Engineer: How does an antibody grip a surface where acidic side chains, costly to strip of water, lie among hydrophobic groups and glycine backbone? That is the problem posed by this site on a bacterial DUF433 domain-containing protein.

The target sequence is: MKNYRDRIRINPNIRSGKPCIANTRITVSDVFDYLGGGMSVEEVLDDFPDLTFADIQACFAFAADLDRRLTVVPYEVTV

The starting Fv is: VH: QVQLQESGPGLVKPSETLSLTCTVSGFSVSDYRWHWVRQAPGKGLEWLGVILRDGTTLYNTPFTSRLTISVDTSKNQFSLKLSSVTAADTAVYYCARSRGGSFDHWGQGTLVTVSS VL: EIVLTQSPDFQSVTPKEKVTITCRASQSVGLFLHWYQQKPDQSPKLLIKHAFILQSGIPSRFSGSGSGTDFTLTINSLEAEDAATYYCQQNYLKRATFGQGTKLEIK

Backbone model:
């Protein structure tokens, strides 16, 4: 399992406390918006040269950890 | 030095094919995505299409039956062909490179007039 | 097709004023929204990429904000050289469209 704690930082003064890649203002959500909107990982790294492939992997590891926690919480009110 | 340069005839007769070439310098044409964008006199920017690294093309819907974009890696060029032109196709034509979906490099543009 | 609607179409402004231009997308484009400046007889110039990232060499008086469907370009102290036409552009799923443009003139 990838350890994302060294690469993902939460600072309330940066992007309103959204999780960001360390030493950048790029949020985990931004990375997913780029990829979900049709950019490849290669395109993201080309466009944001301060990012590394490991930073992208950290975003996925962060999301995977969150997804595991969500599986124990009902999504719908009618449960 | 100019990094993208459009070339081709400035005058095209109606019903004929408009043909332009963009010469790329400072970059390999194989490494990026390449676009054509046009601007009719006094009007806004209109995206025509893109050729991707793998040779796949995507065209703006009104142009799908008339537009061909191609690459010549040996000359480091990419090209536009627009068939069956009318006066409505009179415009300045730009070639452009995209990175992450934004157009960070543009050619100088070339005016193509469609007239009898 | 994703339609981008800019507002206003035209604005006459006094130097040193703050200028705000909006771009509204007909459906969500996430952060795939970019801003360009075009002066007469020139190619467009990229100002802002991905809604808020300032392109290298662009003055810091330019800024961008927004996500999804509503986006804003701000010029925080207008200078005479900023008289131009401004376009937004989206590229969601690799297909691009432009807004209709906003022309700024100096009073």
């Amino acid at each position: 399992m990838k350890n994302y704690r060294d690469r993902i930082r939460i600072n309330p003064n940066i992007r309103s406390g959204k999780p960001c890649i360390a030493n950048t203002r790029i949020t985990v959500s931004d990375v997913f918006d780029y990829l979900g909107g049709g950019m490849s990982v290669e395109e993201v790294l080309d466009d944001f040269p301060d990012l590394t492939f490991a930073d992208i992997q950290a975003c996925f590891a962060f999301a995977a950890d969150l997804d595991r926690r969500l599986t124990v919480v009902p999504y719908e009110v009618t449960v | 030095q100019v990094q993208l340069q459009e070339s081709g005839p400035g005058l095209v007769k109606p019903s004929e094919t408009l043909s332009l070439t963009c010469t790329v310098s400072g970059f390999s044409v194989s490494d990026y995505r390449w676009h054509w964008v046009r601007q009719a006199p006094g009007k806004g920017l209109e995206w025509l299409g893109v050729i991707l690294r793998d040779g796949t093309t995507l065209y703006n819907t009104p142009f799908t039956s008339r537009l061909t974009i191609s690459v010549d890696t040996s000359k480091n060029q990419f090209s536009l062909k627009l068939s069956s032109v009318t006066a409505a196709d009179t415009a300045v034509y730009y070639c452009a490179r995209s990175r992450g979906g934004s157009f960070d490099h543009w050619g100088q543009g070339t005016l193509v007039t469609v007239s009898s | 097709e994703i339609v981008l609607t800019q507002s206003p179409d035209f604005q006459s402004v006094t130097p040193k004023e703050k200028v705000t231009i909006t771009c509204r997308a007909s459906q969500s484009v996430g952060l795939f929204l970019h801003w360009y400046q075009q002066k007469p007889d020139q190619s467009p110039k990229l100002l802002i990429k991905h809604a808020f990232i300032l392109q290298s060499g662009i003055p810091s008086r330019f800024s961008g904000s927004g996500s999804g469907t509503d986006f804003t370009l701000t010029i925080n102290s207008l200078e005479a050289e900023d008289a131009a036409t401004y376009y937004c552009q989206q590229n969601y799923l690799k297909r691009a469209t432009f807004g209709q443009g906003t022309k700024l003139e100096i009073k």

Analyst: All structures and binding effects here are computed, and none is measured. Numbering runs sequentially along each chain, and each variant is compared with the template, the best design so far.

Engineer: What comes of VH R to N at position 33, with VL Y to S at position 92 and L to G at position 93?

Analyst: The starting design has no reliable pose, so its contacts are unknown. The calculation disfavors this variant, which also lacks a dependable placement.

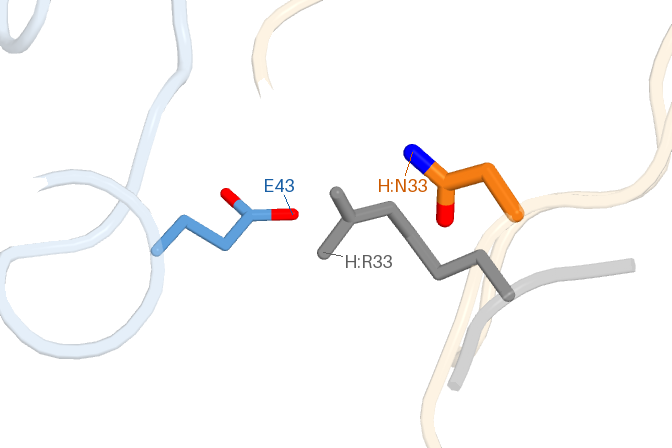
VH R to N at position 33 is shown with target E43, with the old side chain gray, the new orange and the target blue. In every panel, a dashed line is a polar contact in that particular model; the text follows the consensus of the predictions, so the two can differ.

Engineer: And VH G to Y at position 100, in CDR-H3, with VL K to E at framework position 49?

Analyst: The pair is expected to hurt. Negative charge may suit an acidic site poorly, but no trustworthy pose supports that inference.

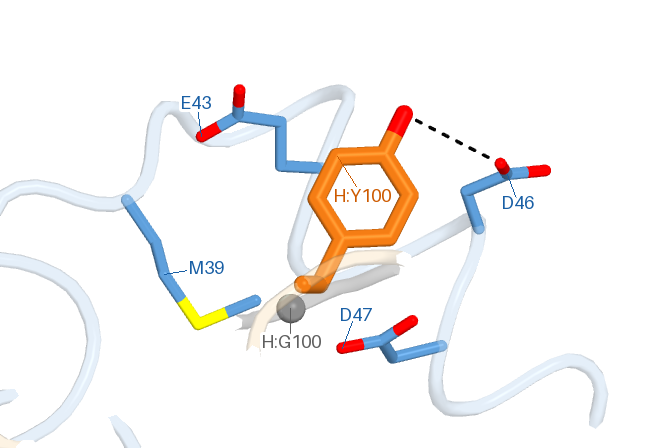
VH G to Y at position 100 appears with target M39, E43, D46 and D47.

Engineer: In CDR-L3, what about VL N to R at position 91 and L to Y at position 93?

Analyst: They are disfavored, and the placement is too uncertain to say why.

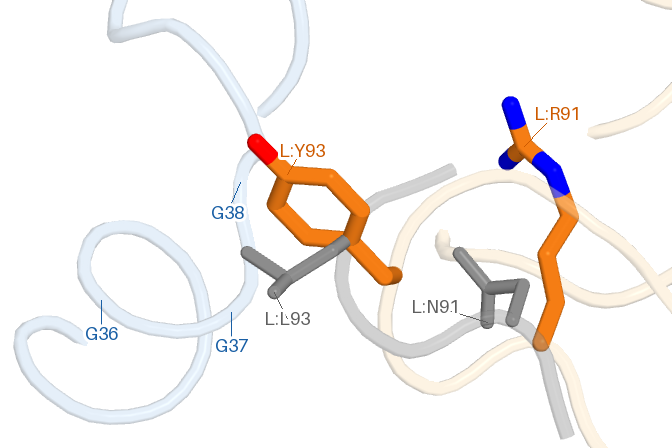
The VL mutations at positions 91 and 93 appear with target G36, G37 and G38.

Engineer: How about VL L to R at position 31 and F to R at position 52?

Analyst: These are expected to hurt. The pose stays unresolved, but simply adding positive charge seems insufficient.

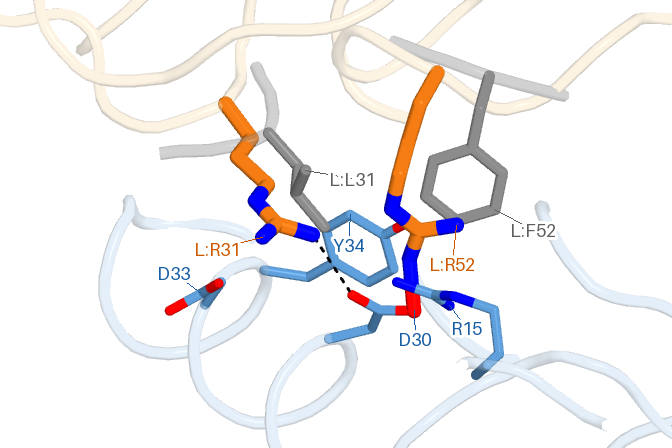
The VL arginine mutations at positions 31 and 52 appear with target R15, D30, D33 and Y34.

Engineer: What about VH R to K at position 53, in CDR-H2, with VL N to A at position 91?

Analyst: The calculation favors this pair, which becomes the template. A credible pose emerges, yet neither new residue touches the target consistently, so their contacts don't explain the gain.

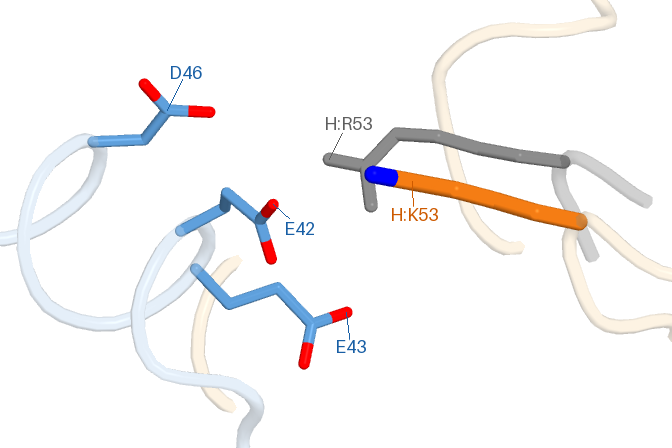
VH R to K at position 53 appears with target E42, E43 and D46.

Engineer: What follows from VL F to K at position 32 and H to V at position 50?

Analyst: VL F32, in CDR-L1, rests against target Y34, G37 and M39. VL H50, in CDR-L2, contacts target Y34, M39 and F48 and hydrogen-bonds to D47. Replacing both is strongly disfavored. The pose becomes unreliable, plausibly because two rings leave the hydrophobic patch.

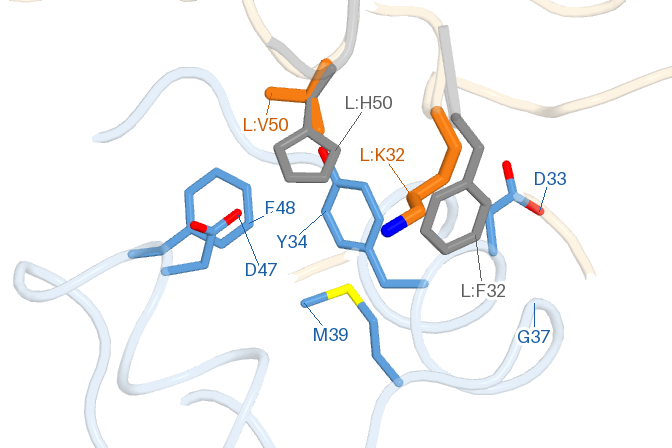
The VL mutations at positions 32 and 50 are overlaid on the template pose with target Y34, M39, D47 and F48.

Engineer: And VH G to R at position 100 with VL H to L at position 50?

Analyst: VH G100 grazes target M39 and D47, while VL H50 bonds to that same aspartate. This variant is expected to hurt badly. No clear pose remains; leucine cannot supply the hydrogen bond, and arginine may crowd the interface.

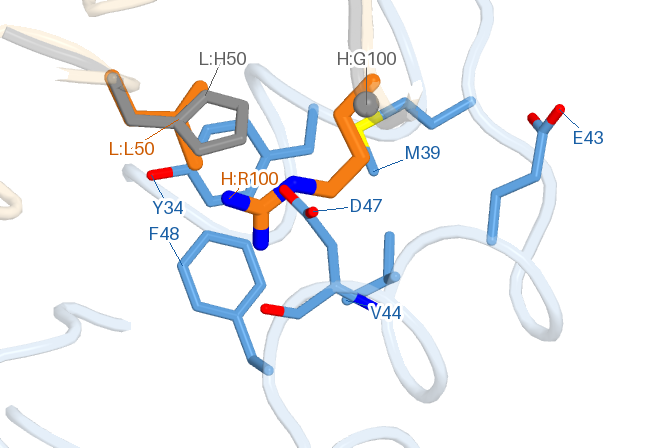
The mutations at VH 100 and VL 50 are overlaid on the template pose with target Y34, M39, E43 and D47.

Engineer: What of VH R to K at position 99 with VL H to R at position 50?

Analyst: VH R99 hydrogen-bonds to the backbone of target D46, and VL H50 spans the hydrophobic patch and target D47. The calculation disfavors the pair and cannot place it reliably. Histidine's combination of ring and hydrogen bond may be hard to replace, though it never changes alone.

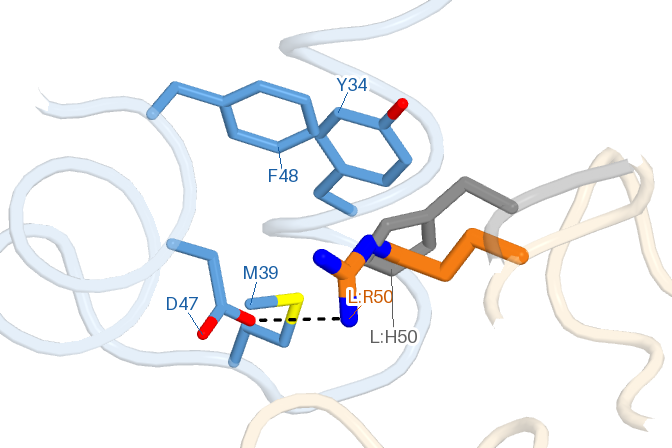
VL H to R at position 50 appears with target Y34, M39, D47 and F48.

Engineer: How does VH G to K at position 100 fare with VL Y to S at position 92?

Analyst: The glycine skims target M39 and D47, and the tyrosine lies against target G37. The variant is heavily disfavored. Its pose is uncertain, but tyrosine, arginine and lysine at VH 100 all accompany losses, suggesting limited room.

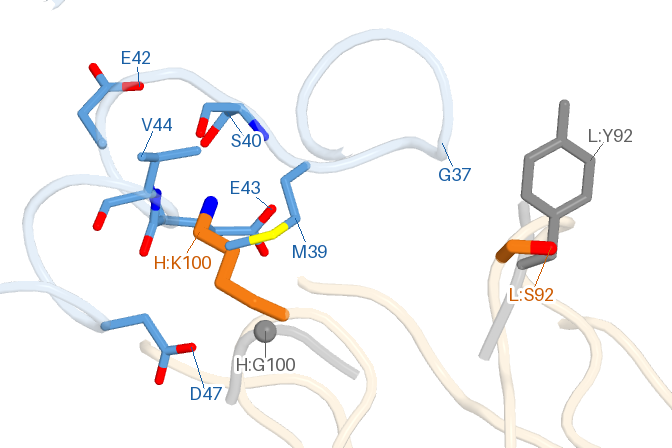
The mutations at VH 100 and VL 92 are overlaid on the template pose with target G37, M39, E43 and D47.

Engineer: What about VH R to F at position 33, with VL F to L at position 32 and Q to D at position 55?

Analyst: VH R33, in CDR-H1, salt-bridges target E43 and bonds to the G38 backbone. VL F32 covers target Y34, G37 and M39; VL Q55 has no stable contact. The predicted effect is about neutral. VH F33 leans on target E43, VL L32 loses target Y34, and VL D55 makes no lasting contact. VL K94 takes over the arginine's polar partners, perhaps compensating.

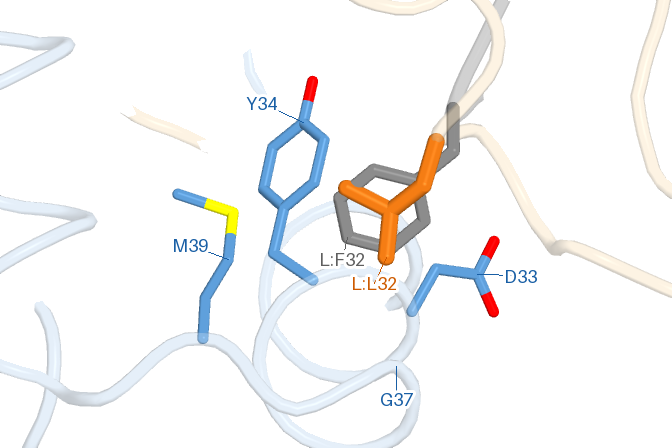
VL F to L at position 32 appears with target D33, Y34, G37 and M39.

Engineer: And VH R to H at position 99 with VL Y to R at position 92?

Analyst: The old residues meet the target's D46 backbone and G37, respectively. The calculation is essentially indifferent. VH H99 lies against target E43 and D46, while VL R92 only brushes target G37. A new bond from the VH G100 backbone to target E43 may offset the losses.

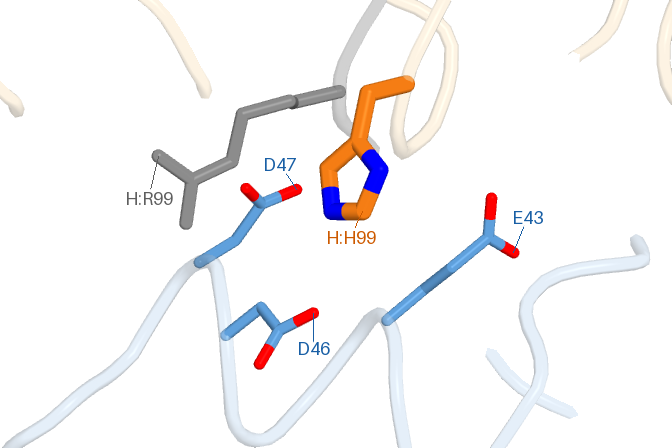
VH R to H at position 99 appears with target E43, D46 and D47.

Engineer: What happens with VL L to R at position 31 and L to D at position 93?

Analyst: VL L31 contacts target D30 and Y34, and VL L93 sits against target G37, sharing a backbone hydrogen bond. The pair is expected to hurt greatly. The pose becomes doubtful, possibly because charges replace hydrophobic packing.

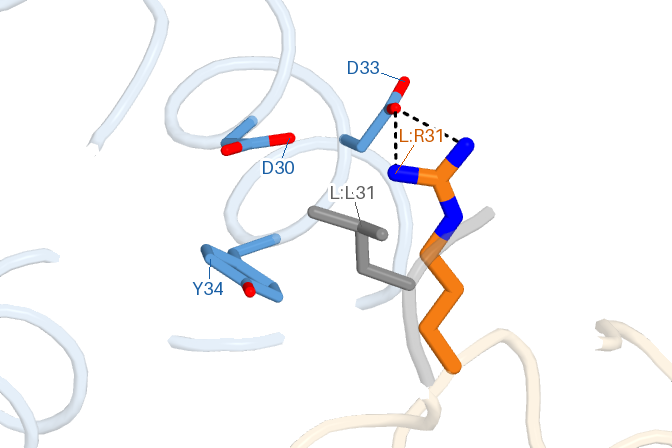
VL L to R at position 31 appears with target D30, D33 and Y34.

Engineer: How about VH R to H at position 33 with VL F to W at position 32?

Analyst: The arginine engages target G38 and E43; the phenylalanine covers target Y34, G37 and M39. This pair is expected to help and joins the template. VH H33 only grazes target E43, while VL W32 keeps the phenylalanine's partners. Hydrogen bonds form from VH G100 to target E43 and from VL H50 to target Y34, which VL L31 leaves. VL F52 also reaches target I26, so the benefit may be distributed.

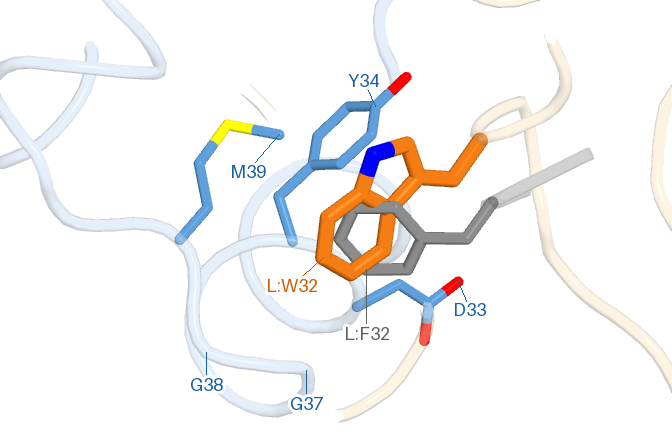
VL F to W at position 32 appears with target Y34, G37 and M39.

Engineer: And VL Y to P at position 92 with K to N at position 94?

Analyst: VL Y92 touches target G37, while VL K94 bonds to the target's G38 backbone and salt-bridges E43. Little change is predicted, so the template stays. Both new residues merely skim target G37, and VH G100 loses its bond. Added packing by VL L31, W32 and H50 may balance that.

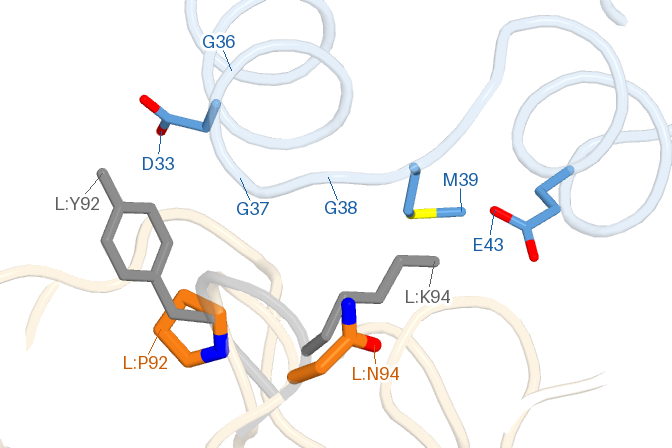
The VL mutations at positions 92 and 94 appear with target G37, G38 and E43.

Engineer: What of VH S to A at position 102, with VL W to K at position 32 and K to N at position 94?

Analyst: VH S102 has no persistent contact, VL W32 covers target Y34, G37 and M39, and VL K94 holds target G38 and E43. The calculation favors the trio, making it the template.

The pose shifts. VL K32 lies along target D33 and Y34 and bonds to the D33 backbone, VL N94 meets target G37, and VH A102 remains unengaged. VH H33 and K53 gain bonds to the backbone of target G37 and G38, respectively, while VH G100 and VL L93 lose backbone bonds and VL Y92 loses packing. Lysine at VL 32 also occurs in a strongly disfavored variant lacking VL H50, so its value probably depends on context.

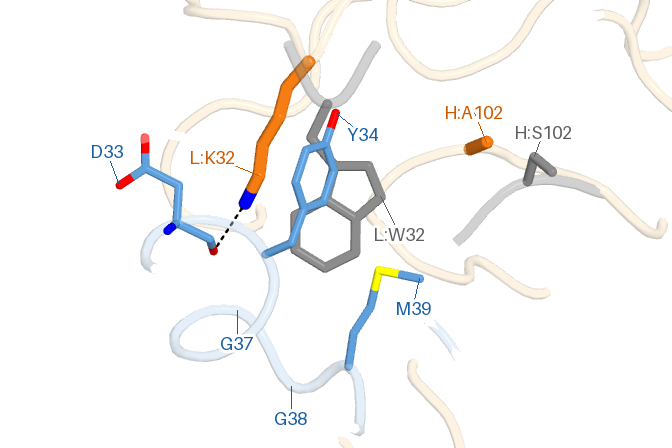
The mutations at VL 32 and VH 102 appear with target D33, Y34, G37 and G38.

Engineer: What about VL G to R at position 30 and K to N at position 49?

Analyst: VL G30 brushes target R15 and D30, and VL K49 salt-bridges target D47. The variant is strongly disfavored, with no dependable pose. Losing the bridge or bringing arginine near target R15 could be responsible.

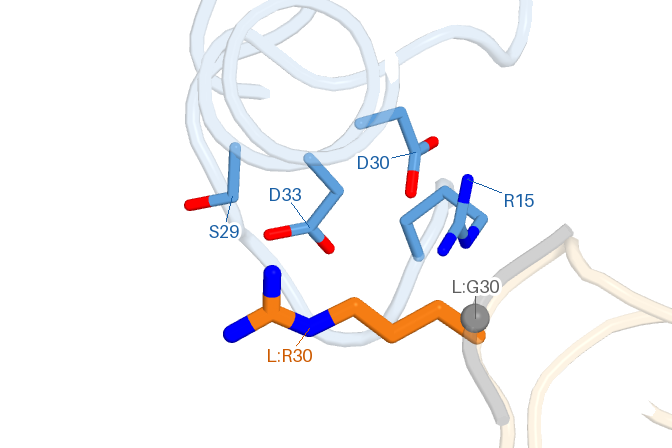
VL G to R at position 30 is overlaid on the template pose with target R15, S29, D30 and D33.

Engineer: And VH Y to H at position 32 with VL Q to D at position 55?

Analyst: The tyrosine grazes target E43, and the glutamine has no regular partner. The mutations are expected to help, and both are kept. Neither new residue makes a stable contact, and VH K53 loses packing against target G38, so the contacts leave this gain unexplained.

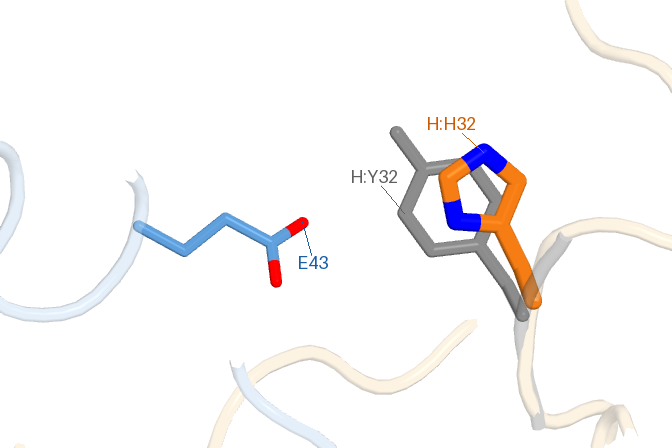
VH Y to H at position 32 appears with target E43.

Engineer: Which design is best overall?

Analyst: This latest template, which the calculation favors far above the start. It carries VH H32, H33, K53 and A102, and VL K32, D55, A91 and N94.

Its sequences are: VH: QVQLQESGPGLVKPSETLSLTCTVSGFSVSDHHWHWVRQAPGKGLEWLGVILKDGTTLYNTPFTSRLTISVDTSKNQFSLKLSSVTAADTAVYYCARSRGGAFDHWGQGTLVTVSS VL: EIVLTQSPDFQSVTPKEKVTITCRASQSVGLKLHWYQQKPDQSPKLLIKHAFILDSGIPSRFSGSGSGTDFTLTINSLEAEDAATYYCQQAYLNRATFGQGTKLEIK

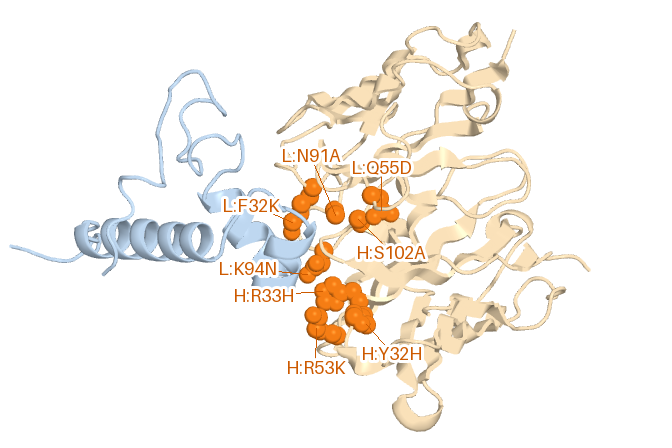
The final complex shows the target in pale blue, the binder in pale orange and side chains that differ from the start as orange spheres.

Engineer: What does this target want from a binder?

Analyst: The predictions favor hydrophobic cover surrounded by well-placed polar groups. VL H50 lays a polar ring against target Y34, D47 and F48, hydrogen-bonding to the first two. VL L31 covers target D30 and Y34, VL F52 covers target I26 and F48, and VL I53 adds packing on that phenylalanine.

Positive side chains suit specific places: VL K49 pairs with target D47, and VH R99 with target D46 and D47. Hydrogen-bond donors address the target backbone, with VL K32 at D33, VH H33 and VL N94 at G37, and VH K53 at G38. The small, polar VL S67 bonds to target R15 and R25.

The predictions discourage replacing VL H50 or K49, putting bulk at VH 100, or placing arginine at VL 30 or 31. Because these mutations all come in combinations, each warning remains an inference.